# Editing a minibinder against an archaeal protease

The target is a protease from Archaea, and the sequence used here may be just one domain of it.

Target sequence: MKVAILLDNYVEEVEFLYPYYRLKEEGFEVVSLAHREGEYRGKNGMVLRAERSLGKDDHLNFDAVFIPGGYAPDHLRRHREMVDFIRSMNSSGKVIAAVCHGPWLLASAEIISGKRVTSFHSIRDDLVHAGAIYTGNTVEVDGNIITGTDPSALPPMMREMIRILKRNP

The starting design is a 63-residue minibinder: MNYANLSESEQLELFLLMLLEMYRDLRKAYDGEEDEEKRKYFKRKMKYVKEILEDFGVYVDDN

Predicted starting complex, target first:
Amino acid sequence: MKVAILLDNYVEEVEFLYPYYRLKEEGFEVVSLAHREGEYRGKNGMVLRAERSLGKDDHLNFDAVFIPGGYAPDHLRRHREMVDFIRSMNSSGKVIAAVCHGPWLLASAEIISGKRVTSFHSIRDDLVHAGAIYTGNTVEVDGNIITGTDPSALPPMMREMIRILKRNP
Amino acid sequence: MNYANLSESEQLELFLLMLLEMYRDLRKAYDGEEDEEKRKYFKRKMKYVKEILEDFGVYVDDN
């Protein structure tokens, strides 16, 4: 099982680092992925590395994607290829998890119409206008889409993601 | 030190040390705070930081 964790500038570092190490500990192959490989500065000043640049057909190479928050999702959704990657992952029925502001990218990918979602509260209106059913729960699971509010959602989100991935090896 | 240049085990160690420091700072803020809403906020953050630490076998003393 191979998991992409997206990265861009102003990521909330714990929302990147916790899923990265938690999924590796579980035995998954985890790749930090950005529009271009290299160094990115997190919201609190940490320098993090994207191990790989996004490739055109990478939706074929990953079983799941995790989208951390902070301002990183706003940077990520400016890249058409990143939005297309999320759309293609969804079309292939792959697992998509997004925490905090991460669901902004899901809205840009147009994959949440009619889906039950949550997020950091400040982007609620964006998700509702994208057609989502906004619940406000700490964690929400609807099919292949897992969403969470903030760092407090991370442990239960990882449990749901791991459960789903291990159920369909 | 640039986090990105560390080995994987060194990166994890520094991440856990960062969380331990965060927990201690939150505890100090909580202990010195009189406003109940701010106390609830600090305690909520302490809870998830503790849970994350425990996922990696790091246990913190609340006392």
């Amino acid at each position: 099982m191979k998991v992409a964790i997206l990265l861009d500038n102003y990521v909330e570092e714990v929302e990147f680092l916790y899923p990265y190490y938690r999924l590796k500990e579980e035995g998954f192959e985890v790749v930090s992925l950005a529009h271009r490989e290299g160094e990115y500065r997190g919201k609190n000043g940490m320098v993090l590395r994207a191990e790989r640049s996004l490739g055109k057909d990478d939706h074929l190479n990953f079983d799941a994607v995790f989208i951390p928050g902070g301002y990183a999702p706003d940077h990520l959704r400016r890249h058409r290829e990143m939005v297309d990657f999320i759309r293609s992952m969804n079309s292939s029925g792959k697992v998509i998890a997004a925490v905090c502001h991460g669901p902004w990218l899901l809205a840009s990918a147009e994959i949440i119409s009619g889906k039950r979602v949550t997020s950091f509260h400040s982007i609620r209106d964006d998700l509702v206008h994208a057609g989502a059913i906004y619940t406000g729960n700490t964690v929400e699971v609807d099919g292949n889409i897992i969403t969470g509010t903030d760092p407090s959602a991370l442990p239960p989100m990882m449990r749901e993601m791991i459960r789903i991935l291990k159920r369909n090896p | 030190m640039n986090y990105a240049n560390l080995s994987e085990s060194e990166q994890l160690e520094l991440f856990l040390l960062m969380l331990l420091e965060m927990y201690r700072d939150l505890r100090k803020a909580y202990d010195g705070e009189e406003d109940e809403e701010k106390r609830k906020y600090f305690k909520r953050k302490m809870k998830y930081v503790k849970e994350i630490l425990e996922d990696f076998g790091v246990y913190v003393d609340d006392n």

The site on the target combines a helical surface, including V14, L17, Y18, Y21, K24, P151, P155 and R159, with strand residues such as M46, V47, L48 and R49. The binder faces it with an N-terminal loop and two helices.

All structures and binding outcomes here are computed, with none measured in the lab. Each variant is compared with the parent sequence, meaning the best design so far, and edits always refer to binder positions.

## 1. E8S

Q: What happens when E8S puts a small, uncharged side chain in helix 1?

A: The edit is predicted to weaken binding greatly, and it is dropped. In the parent sequence, E8 forms a salt bridge with target K24. The variant has no reliable modelled pose, but serine lacks the charge for that pairing, which probably explains the loss.

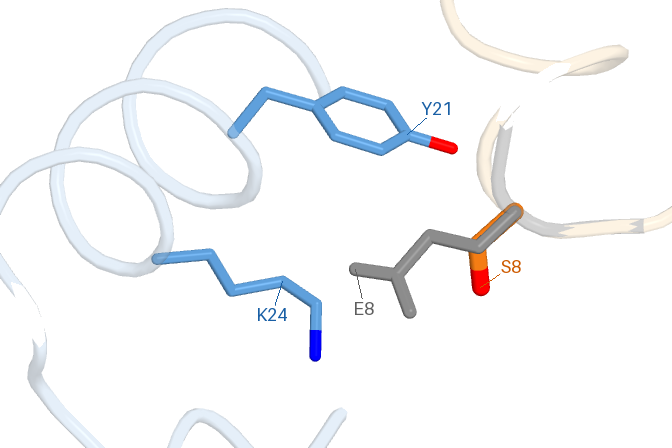
E8S is shown with target Y21 and K24, with the old side chain gray, the new one orange and target residues blue, as in every close-up. The close-ups each come from a single predicted structure, whose polar contacts are dashed; some don't hold up in repeat predictions, and the text doesn't count them.

## 2. E51R

Q: How does the design respond to E51R, a charge reversal in helix 2?

A: E51R is predicted to be severely deleterious and is discarded. Binder E51 rests on target P155 and pairs with target R159. The variant cannot be placed with confidence, plausibly because arginine turns that attraction into repulsion.

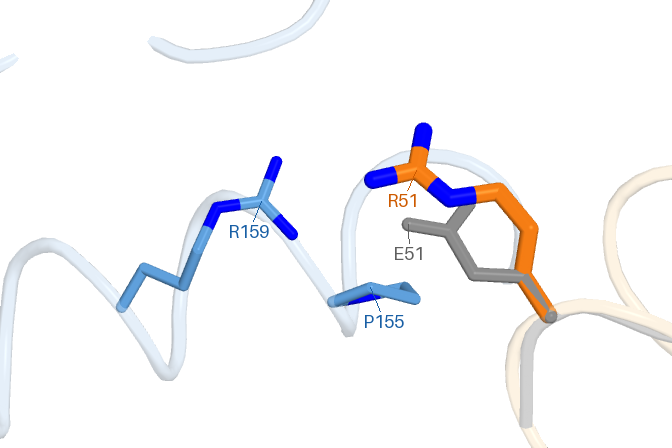
E51R is shown beside target P155 and R159.

## 3. Y3V/L12W

Q: What follows from Y3V/L12W, which shrinks a loop residue and enlarges one in helix 1?

A: Together they are predicted to impair binding sharply, so neither is kept. Binder Y3 lies against target L17, M46 and L48 and hydrogen-bonds to target Y21, which binder L12 also touches. No dependable pose emerges for the variant. Valine may be too short or tryptophan too bulky, but their effects cannot be separated.

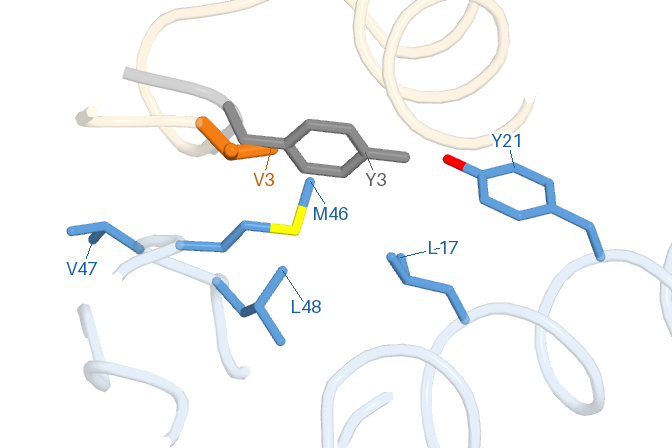
The Y3V edit is shown with target L17, Y21, M46, V47 and L48.

## 4. Y48W

Q: What does Y48W, a larger aromatic in helix 2, do?

A: It is predicted to strengthen binding, and the variant becomes the parent sequence. Tyrosine sits against target P151 and S152. Tryptophan keeps those contacts and also reaches target V14, so its broader ring probably covers more of this largely nonpolar patch.

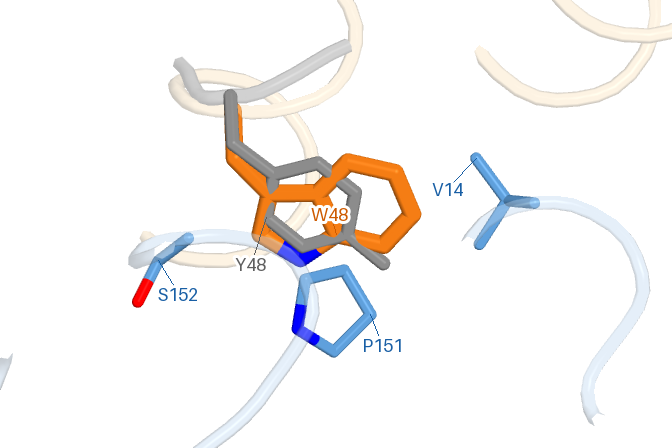
Y48W is shown with target V14, P151 and S152.

## 5. L12I/K47E

Q: How does L12I/K47E fare, with one edit in each helix?

A: The pair is predicted to be deleterious and is left behind. Binder I12 touches target Y21 as leucine does, and position 47 makes no lasting target contact with either charge. Binder R44 even gains a salt bridge to target D150 and a hydrogen bond to target S152. The contacts do not explain the decline, and neither edit can be singled out.

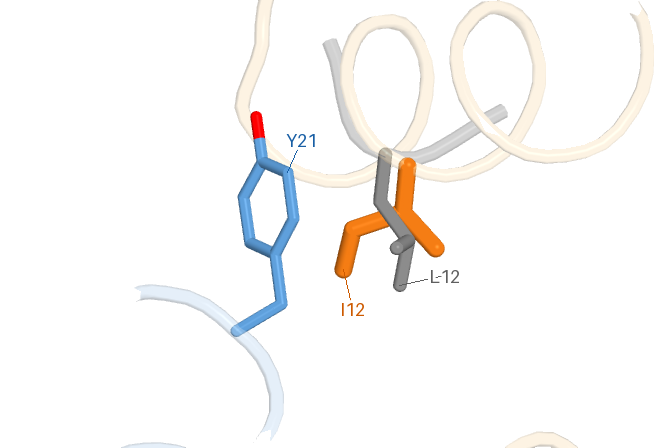
The L12I edit is shown against target Y21.

## 6. F15M

Q: What is the effect of F15M, which trades a ring for a flexible chain in helix 1?

A: This edit is predicted to be highly damaging, so phenylalanine stays. Binder F15 nestles among target V14, L17 and Y18, whereas the variant finds no convincing pose. Methionine is also hydrophobic, which suggests that the flat, rigid shape of the ring matters here.

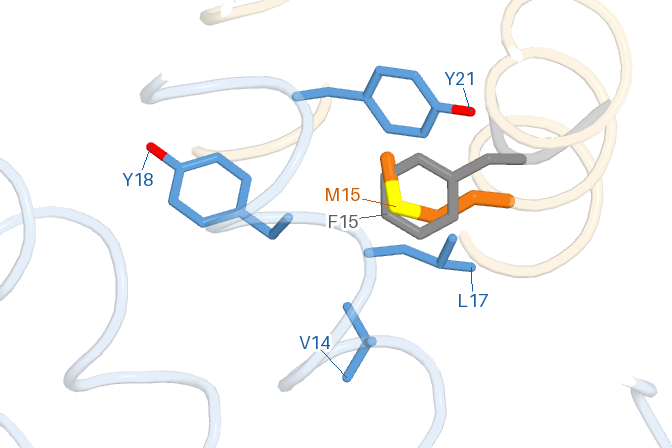
F15M is shown with target V14, L17, Y18 and Y21.

## 7. Y3L/F42Y

Q: What comes of Y3L/F42Y, which changes the N-terminal loop and helix 2?

A: The combination is predicted to be beneficial, and both edits join the parent sequence. Binder L3 retains tyrosine's contacts with target L17, M46 and L48 but gives up the hydrogen bond to target Y21. The backbones of binder L3 and M1 now hydrogen-bond to the backbone of target V47. Binder E8 gains a backbone hydrogen bond with target Y21, while also coming near the like charge of target E51.

Position 42 has no stable target contact before or after. Leucine may let the loop settle along the target strand, although this variant cannot assign the gain to either edit.

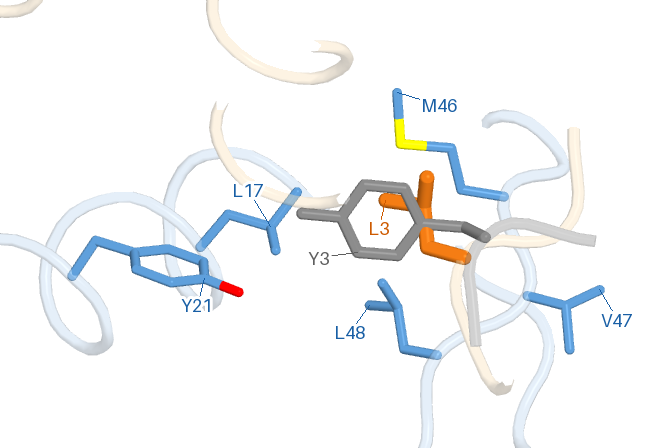
The Y3L edit is shown with target L17, Y21, M46, V47 and L48.

## 8. F15K

Q: What happens when F15K places a positive charge in helix 1?

A: Binding is predicted to weaken drastically, and the edit is rejected. The ring that lies on target V14, L17 and Y18 is gone, and the variant's placement is uncertain. Like methionine, lysine probably cannot reproduce the ring's fit, and burying its charge would add a further cost.

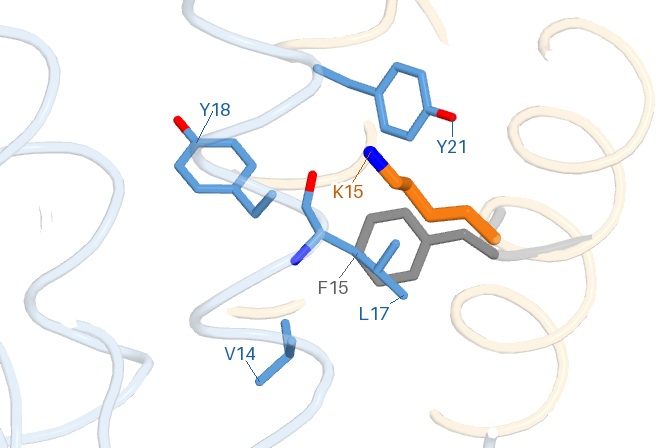
F15K, laid onto the earlier design's pose, is shown with target V14, L17, Y18 and Y21.

## 9. E8D

Q: How does E8D, a shorter acid in helix 1, compare?

A: E8D is predicted to improve binding and is carried forward. Aspartate preserves the salt bridge to target K24 and the backbone hydrogen bond with target Y21. Its packing shifts from target K24 to Y21, and it no longer lies close to target E51. Binder Q11 also picks up contact with target L17. The shorter acid seems to keep the attraction that serine cannot supply while easing a nearby repulsion.

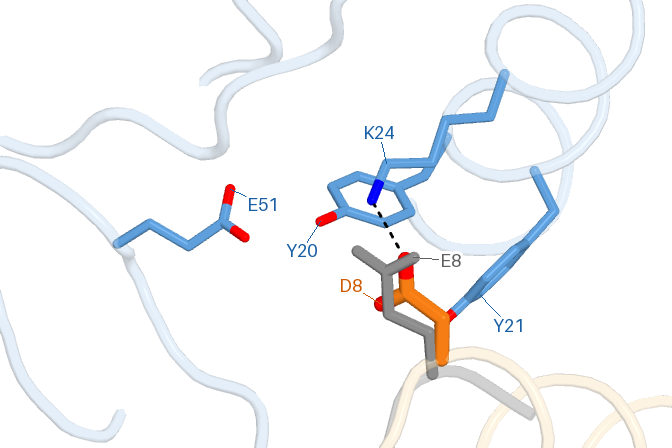
E8D is shown with target Y20, Y21, K24 and E51.

## 10. M22F/E34K

Q: What does M22F/E34K do, with an aromatic in helix 1 and a charge reversal in the following loop?

A: These edits are predicted to be neutral together, and the parent sequence stands. Neither position engages the target consistently before or after, which probably explains the small effect of such different chemistry.

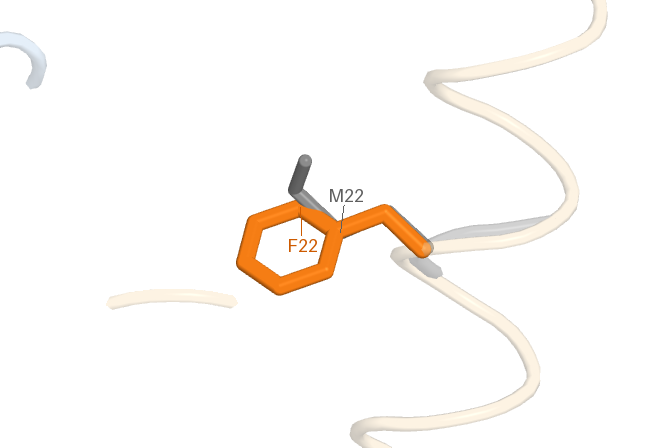
M22F is shown, with no target residue close enough to draw.

## 11. L12Q

Q: What is the result of making a helix 1 residue polar with L12Q?

A: The edit is predicted to impair binding and is not kept. Glutamine still touches target Y21, but binder A4 loses its contact with target V47. Leucine's nonpolar surface likely suits the tyrosine ring better. Since the isoleucine and tryptophan variants also fall behind, shape may matter too, though both carry another edit.

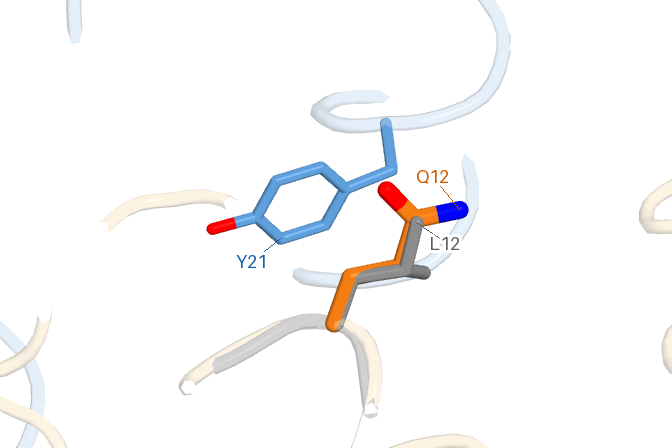
L12Q is shown against target Y21.

## 12. D62S

Q: What happens when D62S removes a charge near the C-terminus?

A: Predicted binding is essentially unchanged, so the edit is not adopted. Neither aspartate nor serine holds a contact with the target from this tail, suggesting that the charge contributes little to the interface.

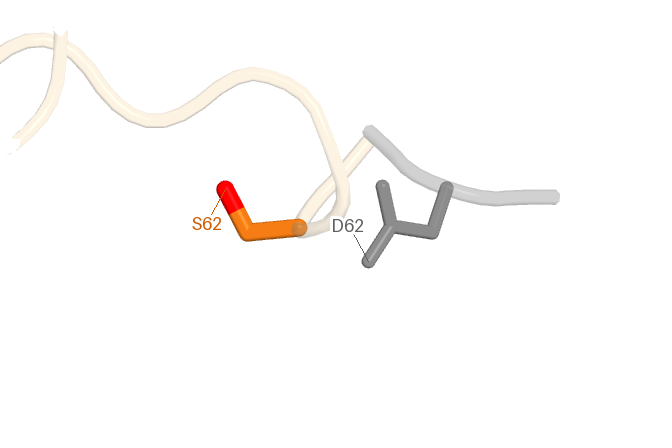
D62S is shown with the old binder laid onto the new pose and no target residue near enough to draw.

## 13. D25G/R44K

Q: How does D25G/R44K fare, with glycine in helix 1 and a different base in helix 2?

A: The pair is predicted to be tolerated, without a gain, and the parent sequence is retained. Neither position has a persistent target contact in either design. Binder R44 pairs with target D150 in the starting design, but that bridge is not a stable feature of the current parent sequence.

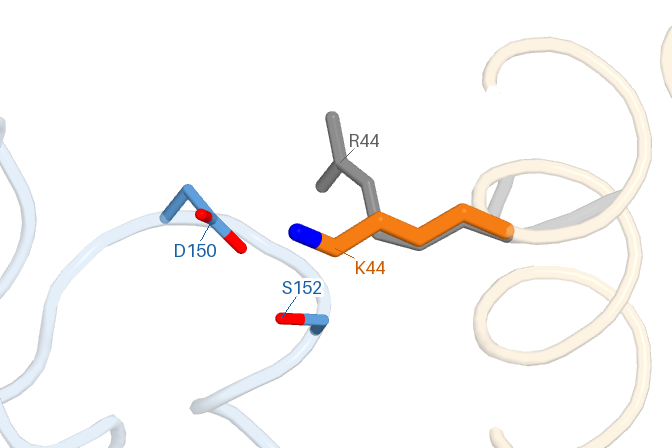
The R44K edit is shown near target D150 and S152.

## 14. I52W

Q: What does the extra bulk of I52W do in helix 2?

A: It is predicted to be damaging, and isoleucine remains. Binder I52 fits against target Y18 and P155, and tryptophan extends further to target V14 and P151. Binder L3 also gains contact with target M46, and binder D8 with target K24.

However, binder W48 loses target V14, and binder A4 loses target V47. The tryptophans may compete for the same patch, so that the added contacts come at the expense of overall fit.

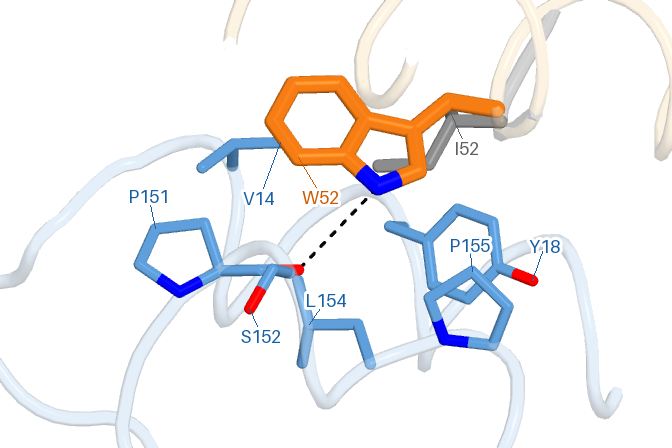
I52W is shown with target V14, Y18, P151, S152, L154 and P155.

## 15. R44K

Q: What does R44K do on its own?

A: Alone, it is predicted to be neutral and is not carried forward. Neither base makes a lasting target contact from this helix 2 position. Binder A4 loses its packing on target V47 and binder N5 its hydrogen bond to target R49, apparently at little cost.

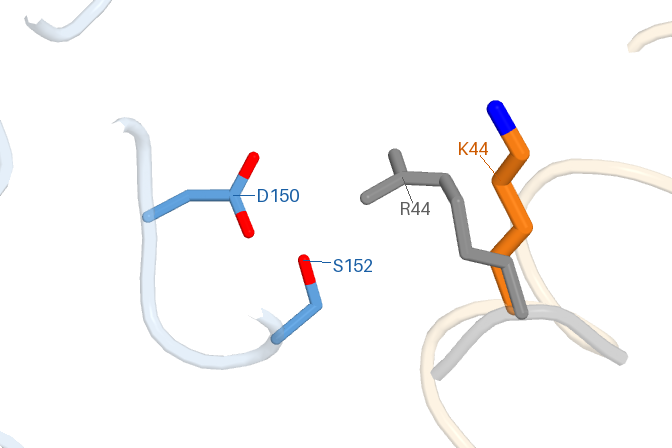
R44K is shown near target D150 and S152.

## 16. L3W

Q: How does the N-terminal loop respond to the large ring of L3W?

A: L3W is predicted to weaken binding, so leucine is retained. The backbone hydrogen bond to target V47 survives, but the side chain rests on target L17 and M46 instead of L48. Both tyrosine and leucine reach target L48, so tryptophan's shape may fit this spot less well.

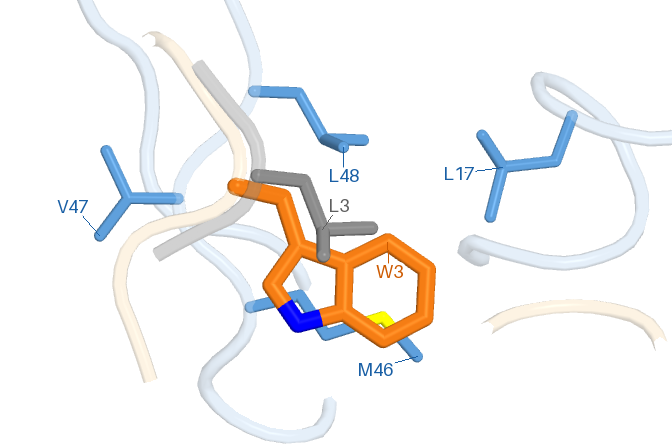
L3W is shown with target L17, M46, V47 and L48.

## 17. K38L

Q: What follows when K38L swaps a charge for a hydrophobic side chain in helix 2?

A: The swap is predicted to be tolerated but brings no advantage, and it is set aside. Position 38 stays out of regular contact with the target. Binder N5 loses its hydrogen bond to target R49, which again seems to matter little.

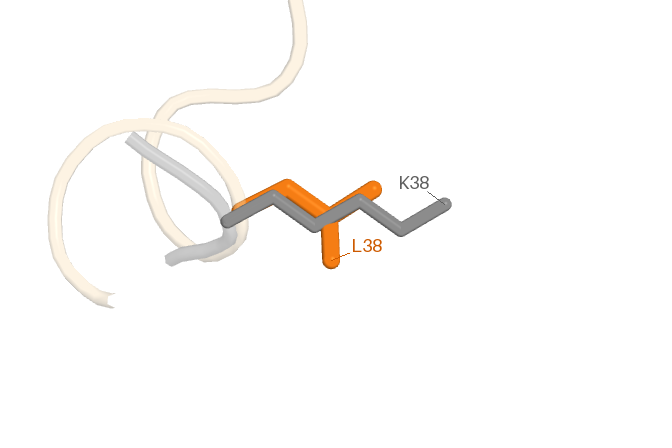
K38L is shown, with no target residue within drawing range.

## The resulting design

The best design is the E8D variant, which carries Y3L/E8D/F42Y/Y48W relative to the start. It is predicted to bind far better than the starting design, and its interface is modelled with confidence.

Final sequence: MNLANLSDSEQLELFLLMLLEMYRDLRKAYDGEEDEEKRKYYKRKMKWVKEILEDFGVYVDDN

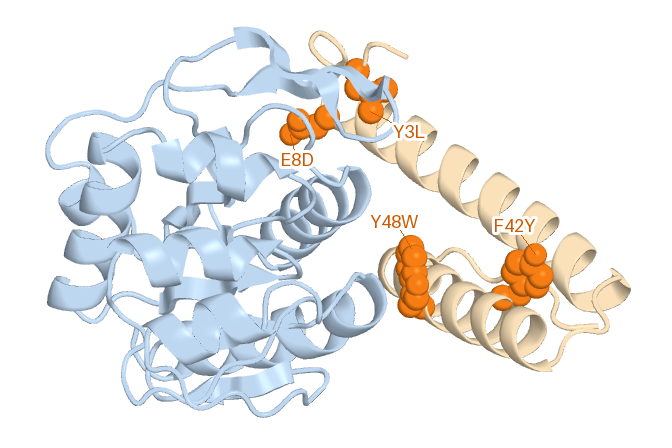
The whole final complex is shown with the target pale blue, the binder pale orange and side chains that differ from the start as orange spheres.

## What this target wants from a binder

The predictions favor a well-fitted hydrophobic center. That means phenylalanine at binder position 15 against target V14, L17 and Y18, leucine at 12 on target Y21, tryptophan at 48 over target V14, P151 and S152, and the more compact isoleucine at 52. Binder Q11, M18, D55 and F56 also line the interface, but their alternatives are untested.

Around this center, the predictions favor acids facing the target's bases: aspartate at binder position 8 for target K24, and glutamate at 51 for target R159. The N-terminal loop pairs its backbone with target V47, and the best design has leucine at position 3, introduced together with F42Y.

The changes predicted to cost the most are losing the ring at binder position 15, removing the acid at 8, reversing the charge at 51 and the Y3V/L12W pair. Tryptophan at 3 or 52 and glutamine at 12 are also disfavored. The edits tried at binder positions 22, 25, 34, 38, 44 and 62 make little predicted difference.